# Substitutions in a minibinder against a Photorhabdus immunity protein

Target, a Photorhabdus immunity protein or one domain of it: MTDITKLVQYLGETAEALVGNGEIPKGIFKFHFEGDESFNCELEKGITLVFDSESRRLNSIQLILIDIHGDYDEYNGDLPPPFLPSMDKATVRAEYGEPTATKDMIKAPVIGVIGGYDSYINRIKFYPNVEVIFIYDAYYRVRALTFNSI

Starting minibinder, 91 residues: MKKTARIPDLKIIIDIDEQKVSFRNDGFKELSYEEIKKAIEDLKEDEDYEEKEKQFSIDILELALKVIEKEPNISVSELQKKADEIFNKVN

Backbone model:
């Protein structure tokens, strides 16, 4: 079972160091186009590690909690404290207060609704010096949870 | 043959052979070639939608039309880049 809290502690480490220490398997990195600003790997279903192409440091950990694209890639494991198994925008804001940054839902005619997010920089218990982003679906459910280095 | 792009909340599927575009987010919508053209015309004449949201929809629909008509062999990487550029303009 993947320890999400431990993964977040790897923010800032290079891909080479994480492979060399046995923290992530080698050979799981996806094809990377020349000029891309990042490269990534899927550590397990619904968990993506994103590295900066230039520094090669882990700068983002992304959890897919609700599969809105039909790719069947949801993370099905437990969430660490303080996160709840099912969260929505109202619950997030009630627990953590006014976000550091936010983006509203986009209601695009013909195409449909594109959800927004709430970002909390250095505001989430157990994740000091981390940006935690709650990404919503059209019903304001948290569909993805992202941990970024600051 | 189908070409796919994703922006954070939206999967865009362009079916070259059937000349259709599909959008998947919390639902599913599909437009034929003629419906794409009609939607673009209607949006350009519409005065009720917010300009940013209207223009985002127009840009995505025009991208789909361009791929169907002129660039059916566009790479997945290039299609994804173009979709990202449109999303970043509204964001």
């Amino acid at each position: 079972m993947t320890d999400i809290t431990k993964l977040v502690q790897y923010l800032g480490e290079t891909a080479e160091a994480l492979v060399g220490n046995g923290e992530i398997p080698k050979g799981i990195f996806k094809f990377h186009f020349e000029g891309d600003e990042s490269f990534n790997c899927e550590l397990e279903k619904g968990i993506t590690l994103v590295f900066d192409s230039e520094s090669r440091r882990l700068n983002s950990i992304q959890l897919i909690l609700i599969d809105i694209h039909g790719d069947y890639d949801e993370y099905n494991g437990d969430l660490p404290p303080p996160f709840l198994p099912s969260m929505d925008k109202a619950t997030v804001r009630a627990e953590y207060g006014e976000p550091t940054a936010t983006k509203d839902m986009i209601k695009a005619p013909v195409i449909g609704v594109i959800g927004g997010y709430d970002s909390y920089i250095n505001r989430i218990k157990f994740y000091p010096n981390v940006e935690v982003i709650f990404i919503y679906d059209a019903y304001y459910r948290v569909r993805a949870l992202t941990f970024n280095s600051i | 043959m189908k070409k796919t792009a994703r922006i954070p909340d939206l999967k865009i599927i362009i079916d070259i052979d059937e000349q259709k575009v599909s959008f998947r987010n919390d639902g599913f919508k599909e437009l034929s070639y003629e419906e794409i053209k009609k939607a673009i015309e209607d949006l350009k004449e519409d005065e009720d939608y917010e300009e940013k949201e209207k223009q985002f929809s127009i840009d995505i629909l025009e991208l789909a039309l361009k791929v169907i008509e002129k660039e059916p062999n566009i790479s997945v990487s290039e299609l994804q880049k173009k979709a990202d550029e449109i999303f970043n303009k509204v964001n």

The site centered on a largely hydrophobic target segment running from A108 to I114. Binder residues F23, L31, A39, L43, Y49, F56, S57 and I60 gathered around it. Nearby, the binder's strands and loops met a more polar target surface that included H69, D71 and R143.

All structures and binding outcomes here were computed rather than measured, and may be mistaken. Each step was compared with the parent, meaning the best design up to that point. Substitutions were always in the binder, and target residues are marked as such.

## Step 1: R6Y

Once R6Y was introduced, the predicted interaction stayed about the same. R6, on the first strand, had formed a salt bridge with target D71. The tyrosine lay against target F33 instead, and the binder shifted, costing D9 its hydrogen bond to the backbone of target G115. New packing may have offset the polar losses. The parent was kept.

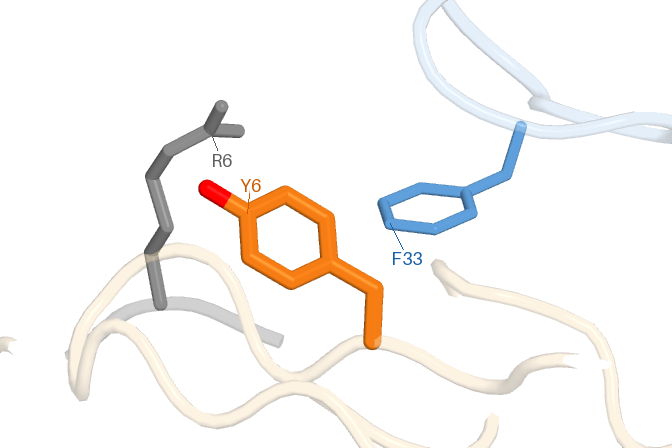
R6Y near target F33, with the old binder overlaid on the new pose, the old side chain gray, the new one orange and target residues blue. Dashes in these pictures mark polar contacts in a single prediction; the text follows the consensus of the predictions, so the two can differ.

## Step 2: F56W

F56W, placed in the parent, shifted modeled binding unfavorably. F56, on helix 2, had rested against target A108 and I114, whereas the variant could not be placed reliably. The larger indole may not have fitted the space the phenyl ring occupied. F56 was retained.

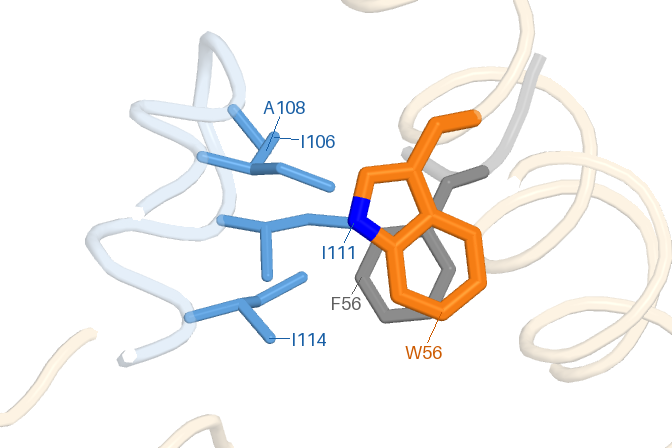
F56W with target I106, A108, I111 and I114.

## Step 3: I16V+N88D

Modeling suggested that, upon I16V+N88D, the binder retained its affinity. Loop position 16 made no lasting target contact with either side chain. On helix 3, N88 had also lacked a steady partner, and D88 only grazed target K103. Neither substitution was carried forward from this step.

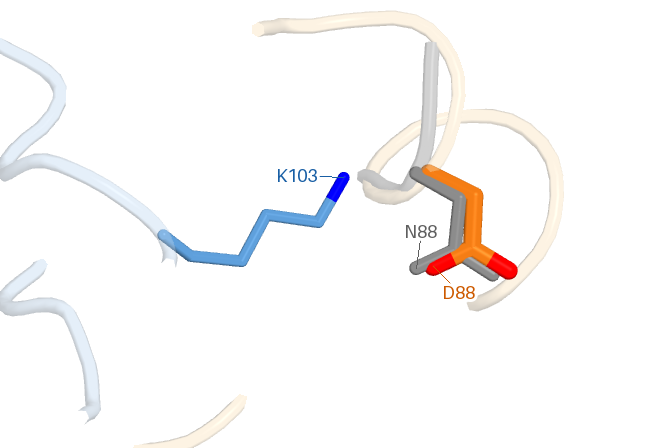
N88D near target K103, with the old binder overlaid on the new pose.

## Step 4: L43R

For the binder carrying L43R, association was predicted to be disfavored relative to the parent. L43, on helix 1, had covered target P109 and V110. No dependable pose emerged for the variant, but a charged group would plausibly be costly to bury against these nonpolar residues. The leucine stayed.

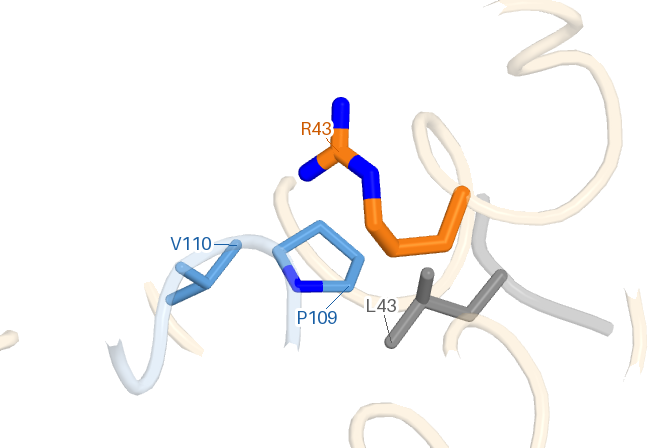
L43R with target P109 and V110.

## Step 5: D26E+K29H

Relative to the parent, D26E+K29H was expected to bind about equally well. Loop residue D26 had contacted target A138 and Y139 while sitting near the like charge of target D137; E26 lay against target G112 instead. On strand 4, H29 hydrogen-bonded to the backbone of target V110, which K29 had only brushed. The pose moved and R6 lost its salt bridge, so gains and losses may have canceled. The pair was dropped.

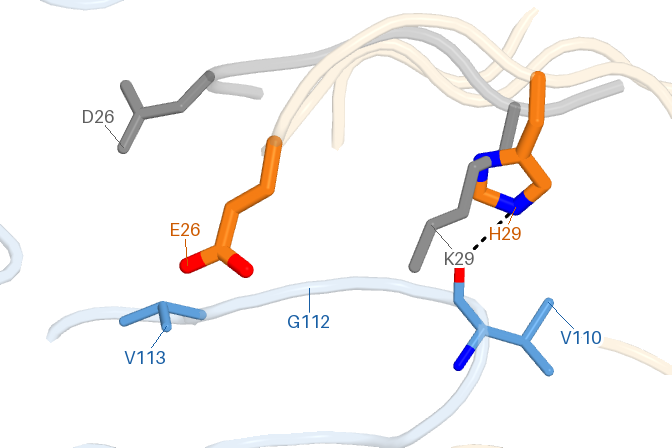
D26E+K29H with target V110, G112 and V113, the old binder overlaid on the new pose.

## Step 6: L61I

With L61I in place, the computed interaction persisted essentially unaltered. L61, on helix 2, had scarcely reached target V110, while the isoleucine packed against target V110 and I111. The added nonpolar contact brought no evident benefit, and the parent stood.

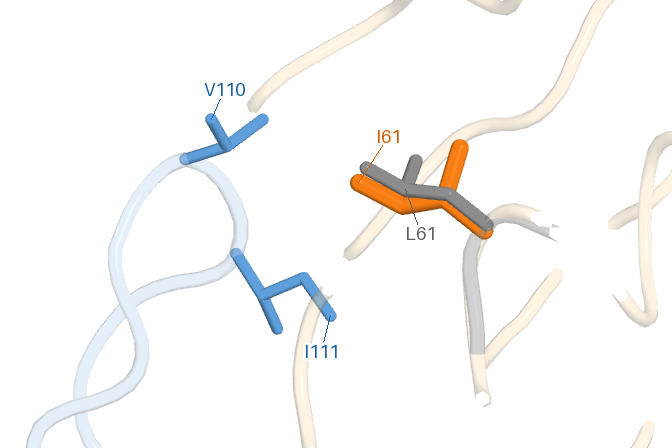
L61I with target V110 and I111, the old binder overlaid on the new pose.

## Step 7: L10T+S57V

L10T+S57V shifted predicted binding sharply for the worse. L10, on strand 2, had touched target I111 and made a backbone hydrogen bond to target H69. S57, on helix 2, had hydrogen-bonded to the backbone of target P109. The variant's pose was uncertain. Threonine offers less nonpolar surface and valine has no hydroxyl, so either could have contributed. Both were discarded.

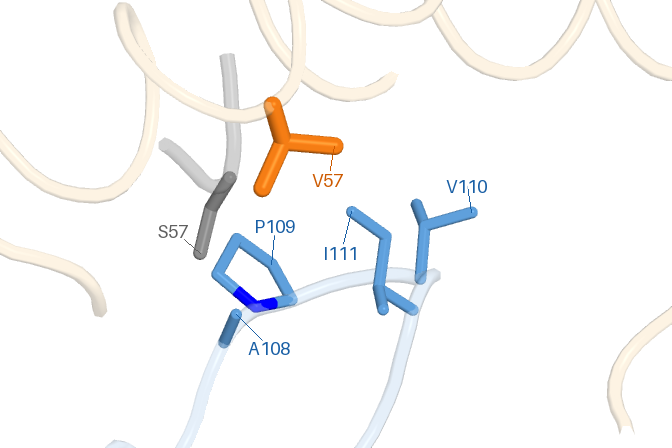
S57V with target A108, P109, V110 and I111.

## Step 8: L31E

Modeling indicated that the binder lost affinity upon L31E. This strand 4 position still touched target V110, but L43 lost its contact with that valine, and R24 its contact with target H69. A carboxylate was probably a poor neighbor for the hydrophobic loop, despite some new packing elsewhere. L31 was kept.

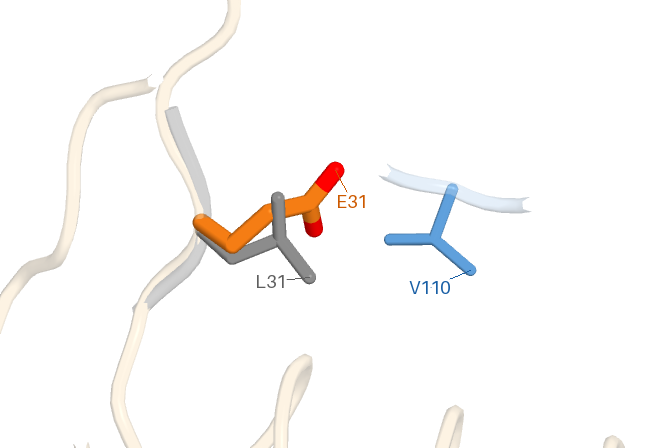
L31E beside target V110, with the old binder overlaid on the new pose.

## Step 9: S57Y

For the S57Y binder, modeled association was strongly disfavored. The serine had sat against target P109 and bonded to its backbone, and the tyrosine variant found no trustworthy pose. Together with step 7, this suggested a tight space suited to a small hydrogen-bond donor. S57 remained.

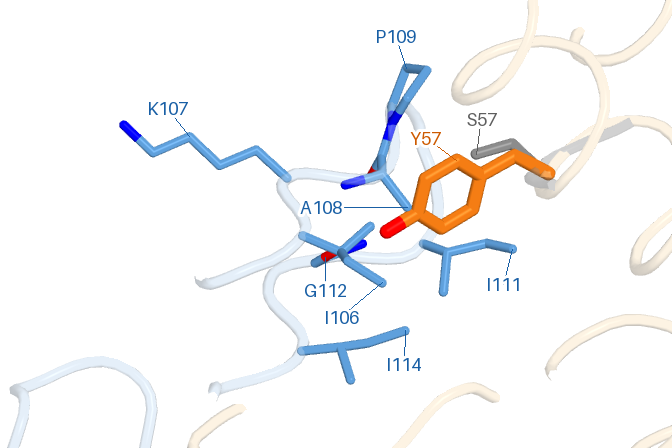
S57Y overlaid on the parent's pose, with target residues including K107, A108, P109 and I111.

## Step 10: R24E+I60V

Compared with the parent, R24E+I60V was predicted to bind worse. R24, on strand 3, had leaned on target H69, and I60, on helix 2, on target I111. The variant could not be positioned with confidence. Either the charge reversal or the shorter nonpolar side chain might have been responsible, and neither was adopted.

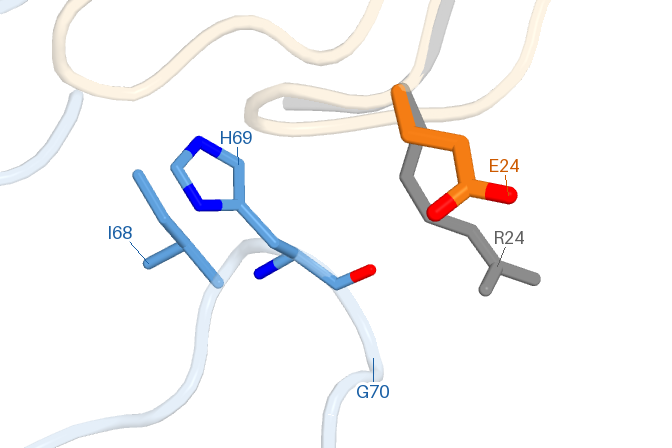
R24E overlaid on the parent's pose, with target I68, H69 and G70.

## Step 11: R24I+N88D

Once R24I+N88D was introduced, the predicted interaction strengthened. I24 preserved the packing on target H69, suggesting that this contact did not need a positive charge. Position 88, previously unengaged, made a backbone hydrogen bond to target K103. D9 also gained a backbone hydrogen bond to target H69, and V90 reached target I106. N88D had appeared in a neutral pair in step 3, but neither substitution was tested alone, so the credit could not be divided. This design became the parent.

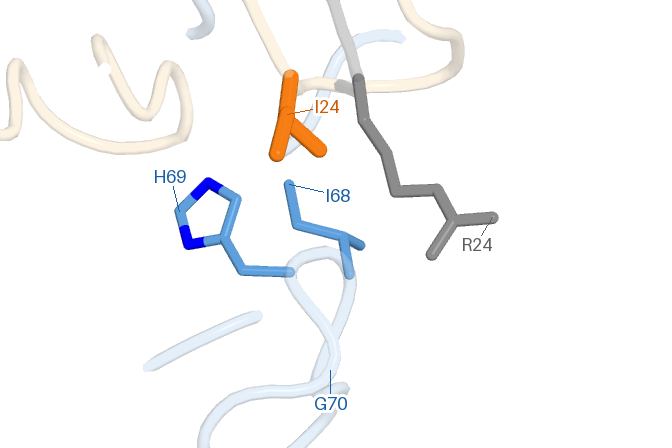
R24I with target I68, H69 and G70.

## Step 12: P8A

P8A, placed in the new parent, shifted computed binding favorably. Both proline and alanine at this loop position only skimmed the target around G115, Y117 and I135. Farther away, S77 met target E37, D88 formed a salt bridge with target K103, and N91 bonded to the backbone of target D104, while D9 lost some contacts. Removing the proline's backbone constraint may have let helix 3 settle against the target. P8A was carried forward.

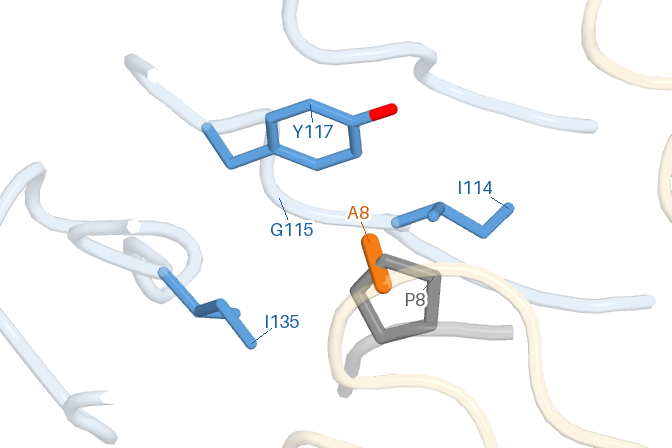
P8A with target I114, G115, Y117 and I135.

## Step 13: R6E

Modeling suggested that, upon R6E, the binder gained affinity. In this parent, R6 had a salt bridge to target D71 and both bonded to and packed against target Y72. E6 hardly reached target H69, so its own contacts did not explain the gain. The benefit may have come from the adjacent loop, where A8 met target G116 and D9 regained target I68 and H69. As in step 1, the arginine's salt bridge appeared dispensable. R6E joined the parent.

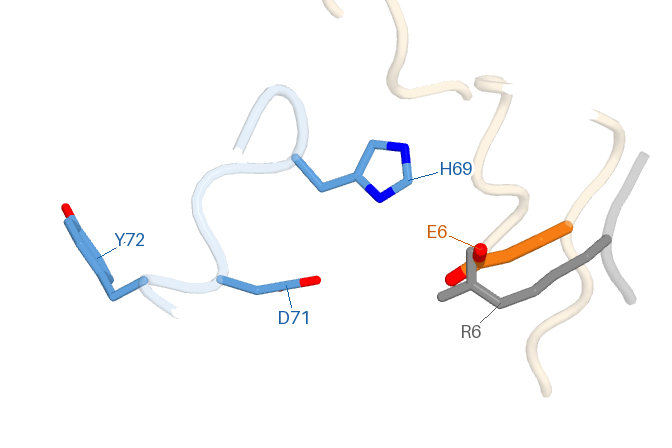
R6E with target H69, D71 and Y72.

## Step 14: I14V+K81R

For the binder carrying I14V+K81R, predicted association was on par with the parent. Position 14, on strand 2, had no stable target contact before or after. On helix 3, R81 formed a salt bridge to target E37 that K81 had lacked, while F56 lost touch with target I111. Salt bridges often yield little net energy when water competes for the charges, which may have applied here. The pair was not kept.

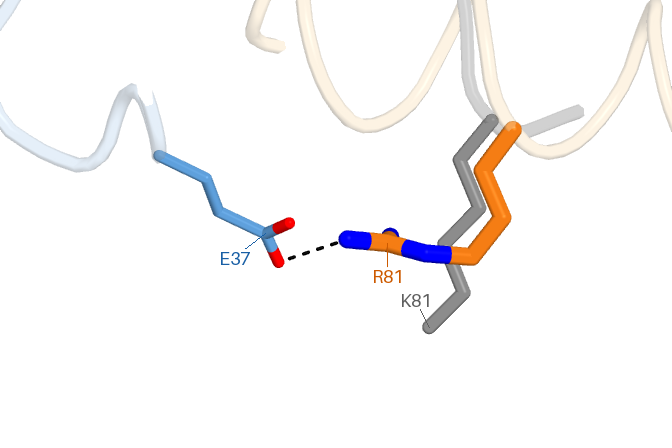
K81R with target E37.

## Step 15: F87L

Relative to the parent, F87L was expected to bind much the same. F87, on helix 3, had packed against target K103, I106 and Y117. The smaller leucine held only target K103, adding a backbone hydrogen bond to it. D88 lost its salt bridge, but new contacts, including a hydrogen bond from S77 to target D36, may have compensated. F87 stayed.

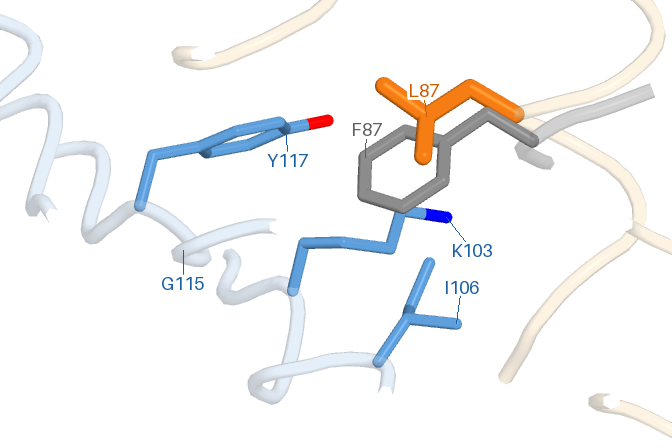
F87L with target K103, I106, G115 and Y117.

## Step 16: E45K+I60M

After E45K+I60M was introduced, the modeled interaction was little changed. Position 45, on helix 1, had no steady target partner with either charge. M60 lay against target I111 as I60 had, suggesting that another sizable nonpolar side chain could serve there. The parent was retained.

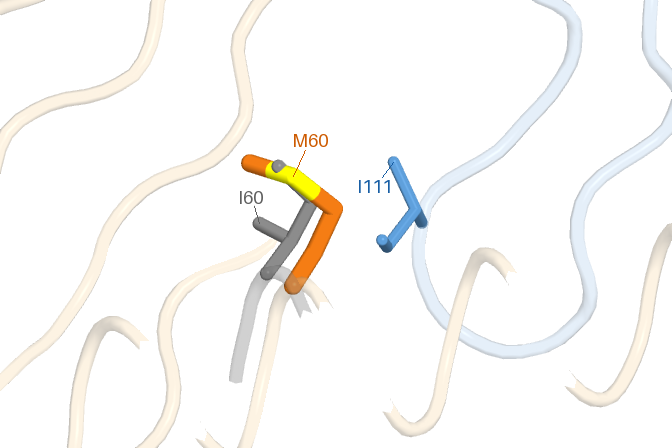
I60M with target I111.

## The final design

The best design came from step 13 and carried R6E+P8A+R24I+N88D. It was predicted to bind far better than the starting design, with a confidently modeled interface.

Final sequence: MKKTAEIADLKIIIDIDEQKVSFINDGFKELSYEEIKKAIEDLKEDEDYEEKEKQFSIDILELALKVIEKEPNISVSELQKKADEIFDKVN

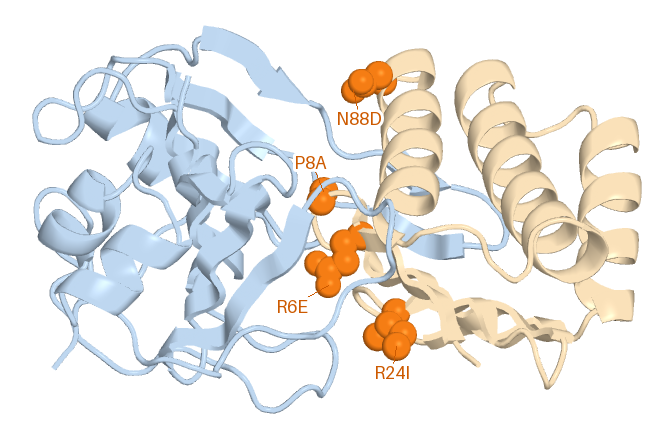
The whole final complex, with the target pale blue, the binder pale orange and side chains that differ from the start as orange spheres.

## What this target wants from a binder

The predictions favored a nonpolar cradle for target A108 to I114: L31, A39 and L43 around target V110, and L10, F23, F56 and I60 around target I111. Within it, they favored a small hydrogen-bonding serine at binder position 57, facing the backbone of target P109. They disfavored glutamate at 31, arginine at 43, tryptophan at 56 and, most strongly, the variants that replaced S57.

Around this core, the favored design placed D9 against target I68, H69 and G115, and paired K11 with target D71. Its helix 3 reached target D36 and E37 at one end and target K103 at the other. The models preferred alanine to proline at binder position 8, glutamate to arginine at 6, and isoleucine at 24 together with aspartate at 88. An added contact or salt bridge did not reliably help, and the predicted gains all came from substitutions around the edge that left the cradle's residues in place.